# Substitutions in a nanobody directed at a Chloroflexota protein

The target is a pyridoxamine 5'-phosphate oxidase N-terminal domain-containing protein from Chloroflexota.

Target sequence: MAVFTPEQEEYVRARQVCVLGTGKRDGSPQLSMVTYLYDGMYLLISTTRASAKYANARHQPSVAVLVPDGRKQVVVYGTAEILEGKERDAAIIAIRAHQGDPLPADYDLERFGRRLDELRRIVIRVTPERAFSND

Starting nanobody sequence: QVQLVESGGGLVQAGGSLRLSCAASGSINKFPATGWYRQAPGKQRELVAAIARKGSTWYGDFVKGRFTISRGNAKNTVYLQMNSLSVEDTAVYYCAALQLNEDFGDKEYWGQGTQVTVSS

Backbone model:
Amino acid sequence: MAVFTPEQEEYVRARQVCVLGTGKRDGSPQLSMVTYLYDGMYLLISTTRASAKYANARHQPSVAVLVPDGRKQVVVYGTAEILEGKERDAAIIAIRAHQGDPLPADYDLERFGRRLDELRRIVIRVTPERAFSND
Amino acid sequence: QVQLVESGGGLVQAGGSLRLSCAASGSINKFPATGWYRQAPGKQRELVAAIARKGSTWYGDFVKGRFTISRGNAKNTVYLQMNSLSVEDTAVYYCAALQLNEDFGDKEYWGQGTQVTVSS
């Protein structure tokens, strides 16, 4: 059964910013504003190994993604995985394009990957499992 | 290099109001999102409110309709209007902004914070 209704999918595809909810070791939530991309299968969020959201999602992969728009919202519950290497690189390229700042077409992709490694960047990939609307 | 400077904090009695301001050194309307976090002594930083480039907003449940985030369209400023303050709102409030053009992904920029103290 599809996780999103067509209306929910259109809503999530059309937006760029969400609130990511992760669980701390003591069970309390940690919320942060992040950019994201829904690629038709996964929600993709770029961050670093130094962030609380990375540490929380690694230890407790059940996460929530709230996509707000005024009084409207879609909340997505799902399971997080960590992308590194070429999968991370491809995800960040897609996220940048969705955010309106695409990587230049002639950019050296080997250099790109090394820069992301130096900056300790990773991607949190969320597989949607349930979605709820408040309208 | 983006710099964020908060102002408007201070001491206020419970039930009172404050308006926090965050001035950015660049065009803040180019950032995908800006927002306010807070950190009380001994607690972790928590997201209070966020506003996206296109105007959508989000508030933490603890806000309960008391705060409003907004942008100054003609200036590089984000505001947090805080009404009906209680002692639980006492914290350092930080302005934060997301920017796409550094590190080939989102980078969060933070201000130094402004203290809000609510006396009973």

All structures and binding effects described here are computed predictions, not measurements.

## T57N, L98W and F104W

The T57N/L98W/F104W mutant is predicted to destabilize the complex severely, so the starting nanobody remains the incumbent, the best design so far. In the incumbent, binder Leu98 lies against target Met33 and Val34, binder Phe104 meets a patch including target Arg96, Phe112 and Leu116, and binder Thr57 is peripheral. The mutant cannot be placed reliably on the target, so crowding by the tryptophans is only an inference.

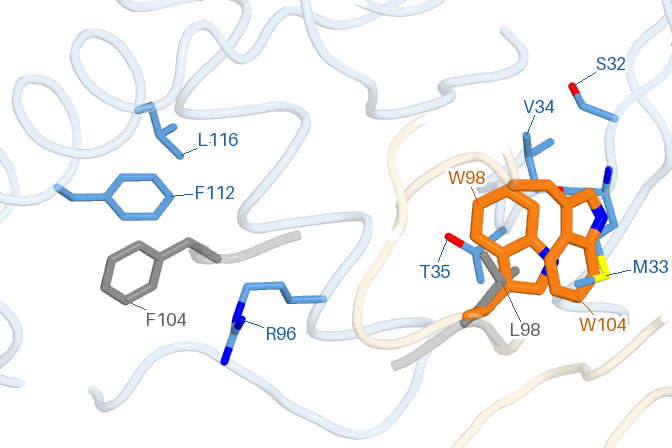
F104W and L98W overlaid on the incumbent's pose, with old side chains gray, new ones orange and target residues, including Met33, Val34 and Phe112, blue. Here and below, any dashes link polar atoms that lie close in one sampled model; the text follows the consensus of the predictions, so the two can differ.

## A33W and D106Q

Pairing A33W with D106Q greatly diminishes predicted binding, and neither is kept. Binder Ala33 originally rests on target Val17, while binder Asp106 hydrogen-bonds to target Thr35 and, through its backbone, target Arg121. No dependable binding geometry emerges, possibly because the larger side chains prevent this close approach.

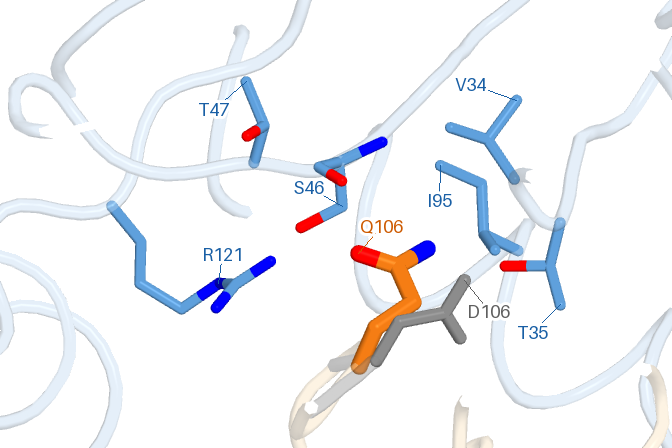
D106Q overlaid on the incumbent's pose, near target Thr35, Ser46 and Arg121.

## W58F and G105A

With W58F and G105A, predicted binding is essentially unchanged, and the incumbent stays. Binder Phe58 retains the tryptophan's contacts with target Val19, Leu66 and Pro68 but misses Leu31. Binder Ala105 settles against target Arg121, which the glycine only grazes, while binder Phe104 loses target Leu116. The gains and losses may cancel.

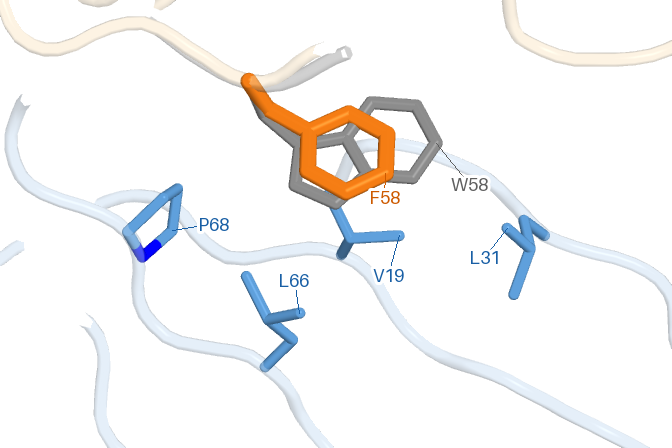
W58F beside target Val19, Leu31, Leu66 and Pro68.

## A33F, D103G and F104K

Together, A33F, D103G and F104K are predicted to diminish binding sharply and are discarded. The substitutions again put a ring beside target Val17, remove the side chain touching target Leu119, and bring a positive charge to the largely nonpolar patch around target Arg96. Any of these could be costly, but the mutant's placement is too uncertain to distinguish them.

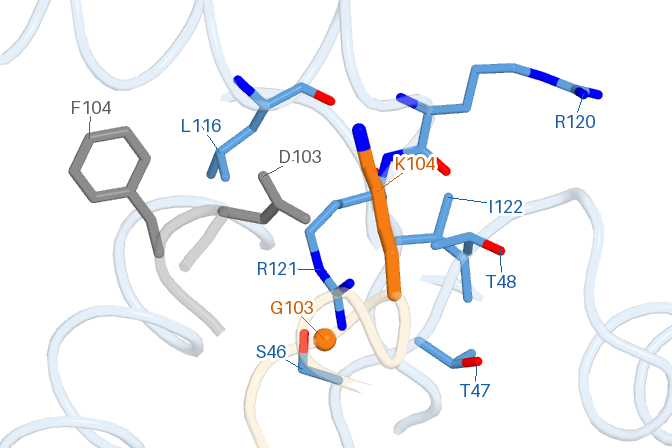
F104K and D103G overlaid on the incumbent's pose, near target Ser46, Leu116 and Arg121.

## A50I, L100R and D106T

The A50I/L100R/D106T mutant is predicted to stabilize the complex greatly and becomes the incumbent. Binder Ile50 contacts target Met33, as the alanine does, but offers more nonpolar surface. Binder Thr106 keeps a hydrogen bond to target Thr35 and adds one to Gln99, giving up the aspartate's bonds to the target's Thr35 backbone and Arg121.

Binder Arg100 only brushes target Gln99, where the leucine sits snugly, and binder Glu108 gains a salt bridge to target Lys53. Fuller packing and the lower cost of burying a neutral threonine are plausible causes, although no substitution is tested alone.

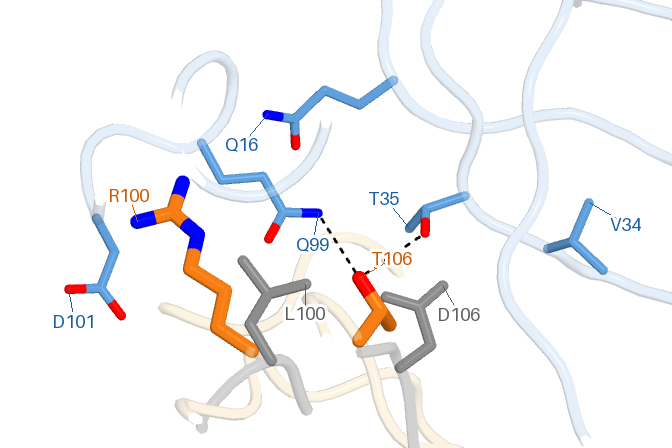
D106T and L100R with target Gln16, Thr35 and Gln99.

## A52F and G105A

Adding A52F and G105A boosts predicted binding, and both are carried forward. Binder Ala52 has no persistent contact in the incumbent, whereas Phe52 spans target Val17 and Pro68, nonpolar partners suited to a ring. The new methyl group of binder Ala105 meets target Ile95.

Elsewhere, binder Leu98 gains target Val17 and binder Asp103 gains target Arg115, while binder Leu47 and Ser56 lose target Met33 and Asp69, respectively. G105A also occurs in the earlier neutral mutant, but the different background prevents crediting A52F alone.

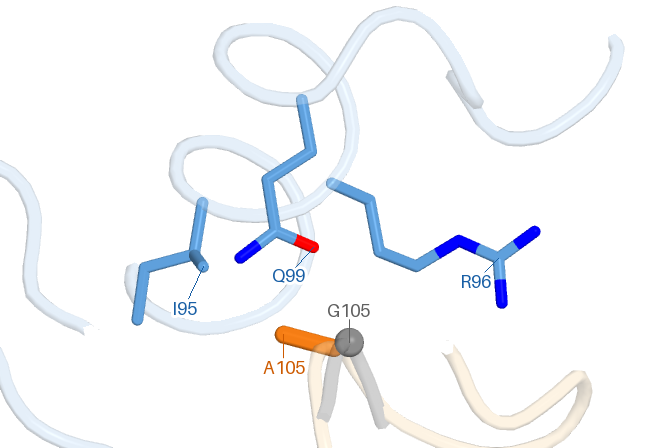
G105A beside target Ile95, Arg96 and Gln99.

## I50W and R53T

Combining I50W and R53T is predicted to destabilize the complex strongly, leaving the incumbent in place. Binder Ile50 sits against target Met33, whereas binder Arg53 scarcely reaches target Gln16. An oversized tryptophan is therefore the likelier cause, though there is no trustworthy model of the bound mutant to confirm it.

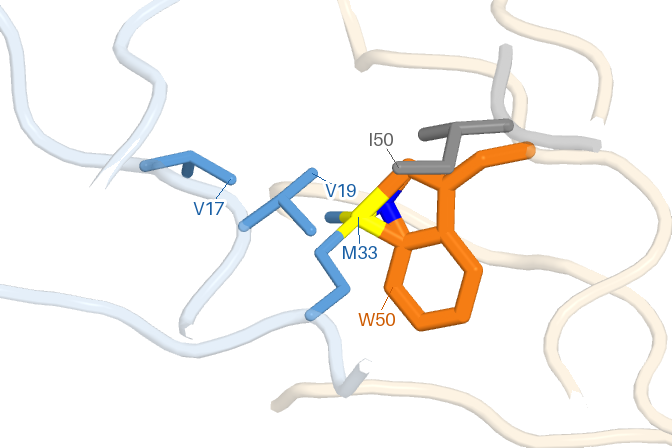
I50W with target Val17, Val19 and Met33.

## I50M, L98Y and D103F

For the I50M/L98Y/D103F mutant, predicted binding is greatly diminished, and the incumbent stands. Binder Ile50 and Leu98 together cover target Val17, Met33 and Val34, and binder Asp103 forms a salt bridge with target Arg115. Phenylalanine cannot preserve that charge pair, and tyrosine may fit the nonpolar patch poorly. The bound arrangement is unresolved, so these explanations are tentative.

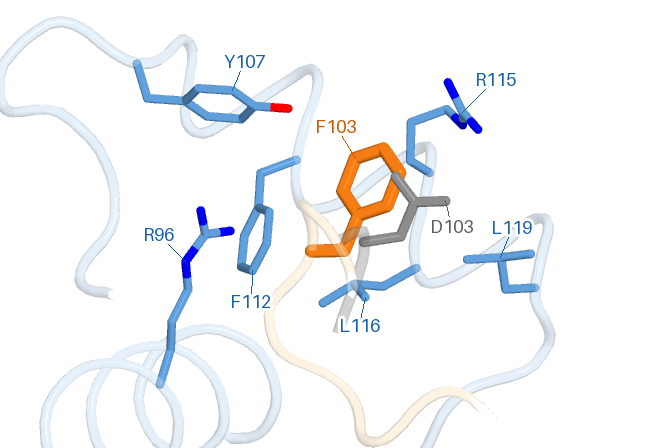
D103F near target Phe112, Arg115 and Leu119.

## T34M, S56T and T106S

T34M, S56T and T106S leave the predicted stability of the complex about the same and are not adopted. Binder residue 34 only skims target Met33 in either form, and binder Thr56 makes firmer contact than the serine with target Gly70. Binder Ser106 keeps the hydrogen bond to target Thr35, trading the one to Gln99 for a backbone bond to target Arg121, which suggests that either small hydroxyl residue can serve.

Binder Lys54 gains a salt bridge to target Asp69 but also approaches the like-charged target Arg15, and binder Asp103 loses target Leu119.

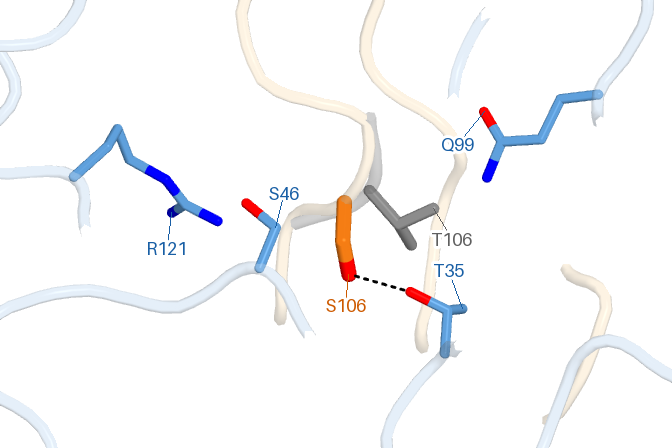
T106S among target Thr35, Ser46, Gln99 and Arg121.

## F52Y, D103K and T106S

The F52Y/D103K/T106S mutant is predicted to destabilize the complex markedly and is dropped. Binder Tyr52 still contacts target Val17 and Pro68, and binder Ser106 behaves as in the preceding mutant. Binder Lys103, however, loses the aspartate's salt bridge to target Arg115 and its contact with target Leu119. Charge reversal beside an arginine is the most plausible cause, and a new backbone hydrogen bond from binder Phe104 to target Ser46 evidently does not compensate.

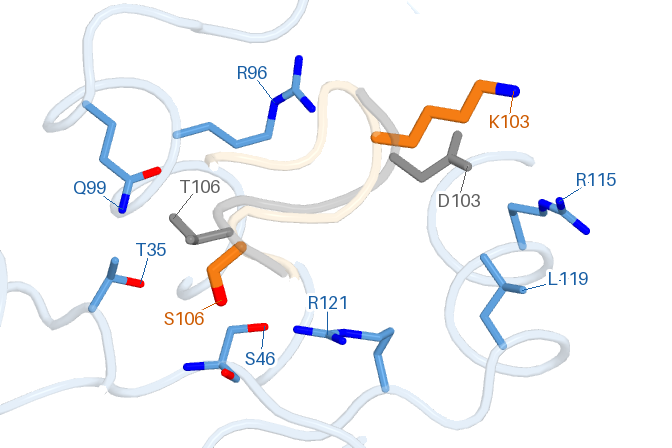
T106S and D103K with target Thr35, Arg115, Leu119 and Arg121.

## A33Y and E108V

Introducing A33Y and E108V is predicted to diminish binding severely, so the incumbent is retained. Valine cannot replace the salt bridge between binder Glu108 and target Lys53, and tyrosine may not fit where binder Ala33 meets target Val17. As with the earlier mutants bearing a ring at binder position 33, no reliable complex is obtained.

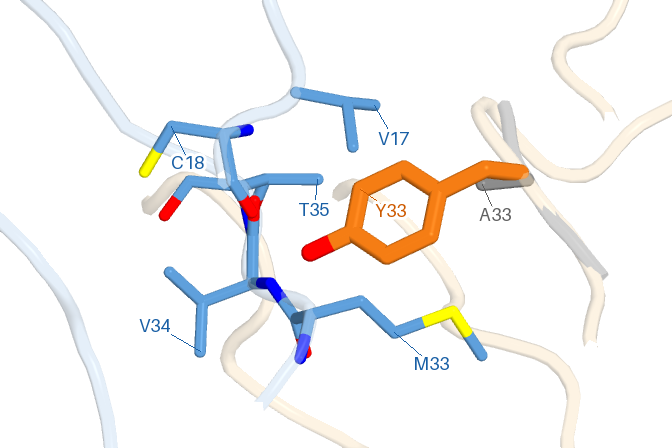
A33Y overlaid on the incumbent's pose, near target Val17, Met33 and Thr35.

## I50L and D103E

I50L with D103E greatly destabilizes the modelled complex, and both are set aside. Binder Leu50 still touches target Met33, and binder Glu103 keeps the salt bridge to target Arg115. However, the aspartate's packing against target Arg115 and Leu119 disappears, and binder Leu98 loses target Val17. Branching and length appear to matter, although these modest changes do not fully explain so large an effect.

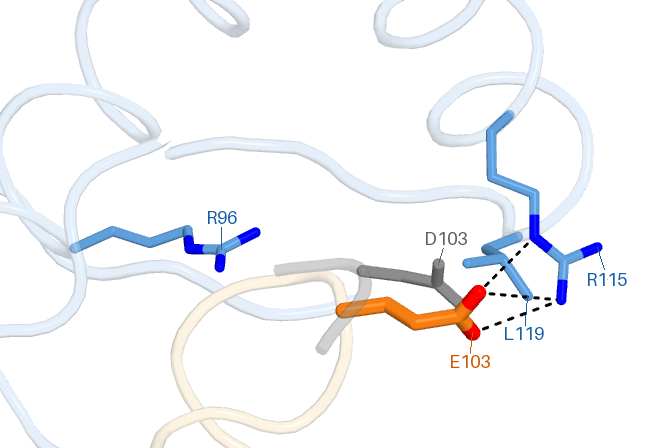
D103E beside target Arg96, Arg115 and Leu119.

## I28T, K30R and F104T

The I28T/K30R/F104T mutant is predicted to boost binding and replaces the incumbent. Binder Thr104 gives up the phenylalanine's contacts with target Leu116 and Leu119, stays against target Arg121, and forms a backbone hydrogen bond to target Ser46. The smaller side chain may let the CDR3 loop settle closer. Binder residues 28 and 30 make no lasting target contact before or after, which points to F104T without isolating it.

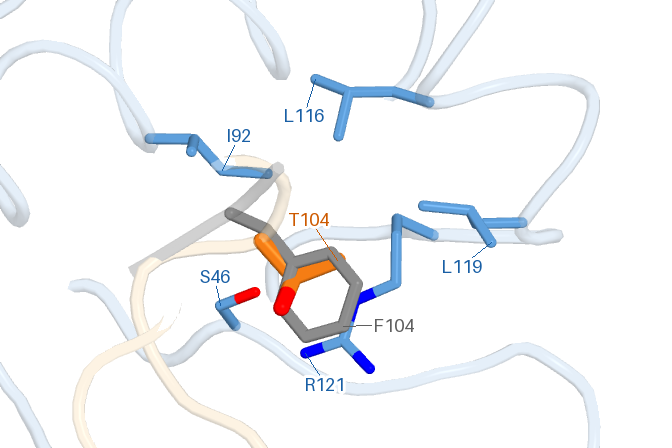
F104T with target Ser46, Leu116, Leu119 and Arg121.

## A96I, A97M and T104E

With A96I, A97M and T104E, predicted binding diminishes steeply, and none is carried forward. Binder Glu104 gains a salt bridge to target Arg121 but loses the backbone hydrogen bond to target Ser46. Binder residues 96 and 97 have little or no target contact in either form, so their added bulk may act by shifting the base of CDR3. Consistent with a shift, binder Tyr37 and Asp103 lose target Ser32 and Leu119, respectively, while binder Pro32 gains target Val17.

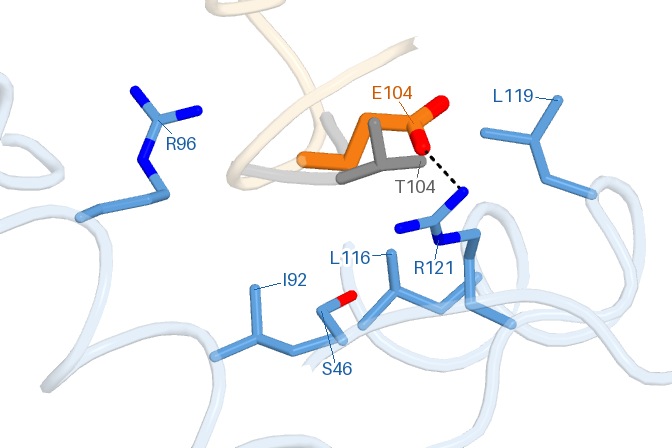
T104E near target Ser46, Leu119 and Arg121.

## S56R, W58Y and D103E

The S56R/W58Y/D103E mutant is predicted to destabilize the complex strongly, and the incumbent is kept. Binder Arg56 reaches beyond the serine to hydrogen-bond with target Gln73 and the backbone of target Gly70 and Lys72. Binder Tyr58, however, retains only target Leu66 from the tryptophan's patch, and binder Ala33 and Leu47 also lose packing. Because binder Glu103 preserves the aspartate's contacts here, the likeliest reading is that lost nonpolar contact outweighs the new hydrogen bonds.

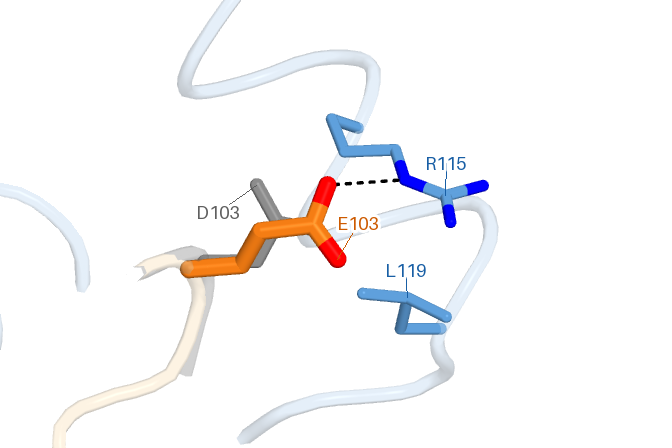
D103E with target Arg115 and Leu119.

## The resulting nanobody and the target's preferences

The best design carries I28T, K30R, A50I, A52F, L100R, F104T, G105A and D106T, and is predicted to form a far more stable complex than the starting nanobody.

Final sequence: QVQLVESGGGLVQAGGSLRLSCAASGSTNRFPATGWYRQAPGKQRELVAIIFRKGSTWYGDFVKGRFTISRGNAKNTVYLQMNSLSVEDTAVYYCAALQRNEDTATKEYWGQGTQVTVSS

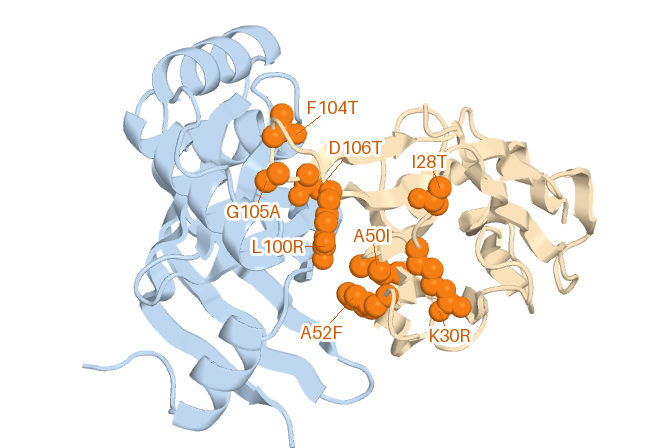
The final complex, with the target pale blue, the binder pale orange and the substituted side chains as orange spheres.

The predictions favor closely fitted nonpolar side chains over the target's strands. Binder Ala33, Ile50 and Leu98 surround target Met33, binder Leu47 and Trp58 cover target Val19 and Leu31, and binder Phe52 bridges target Val17 and Pro68. Binder Tyr37 adds a hydrogen bond to the target's Met33 backbone.

Along CDR3, they favor small residues at binder positions 104 to 106: threonine by target Ser46 and Arg121, alanine against target Ile95, and a hydroxyl side chain for target Thr35. Acidic binder residues flank this stretch, with Asp103 pairing with target Arg115 and Glu108 with target Lys53.

The predictions disfavor aromatic rings at binder positions 33, 50 and 98, and every tested replacement of binder Ile50 or Asp103, even conservative ones. They also disfavor new polar contacts gained at the expense of existing packing or backbone hydrogen bonds. Because every mutant combines substitutions, these preferences remain inferences.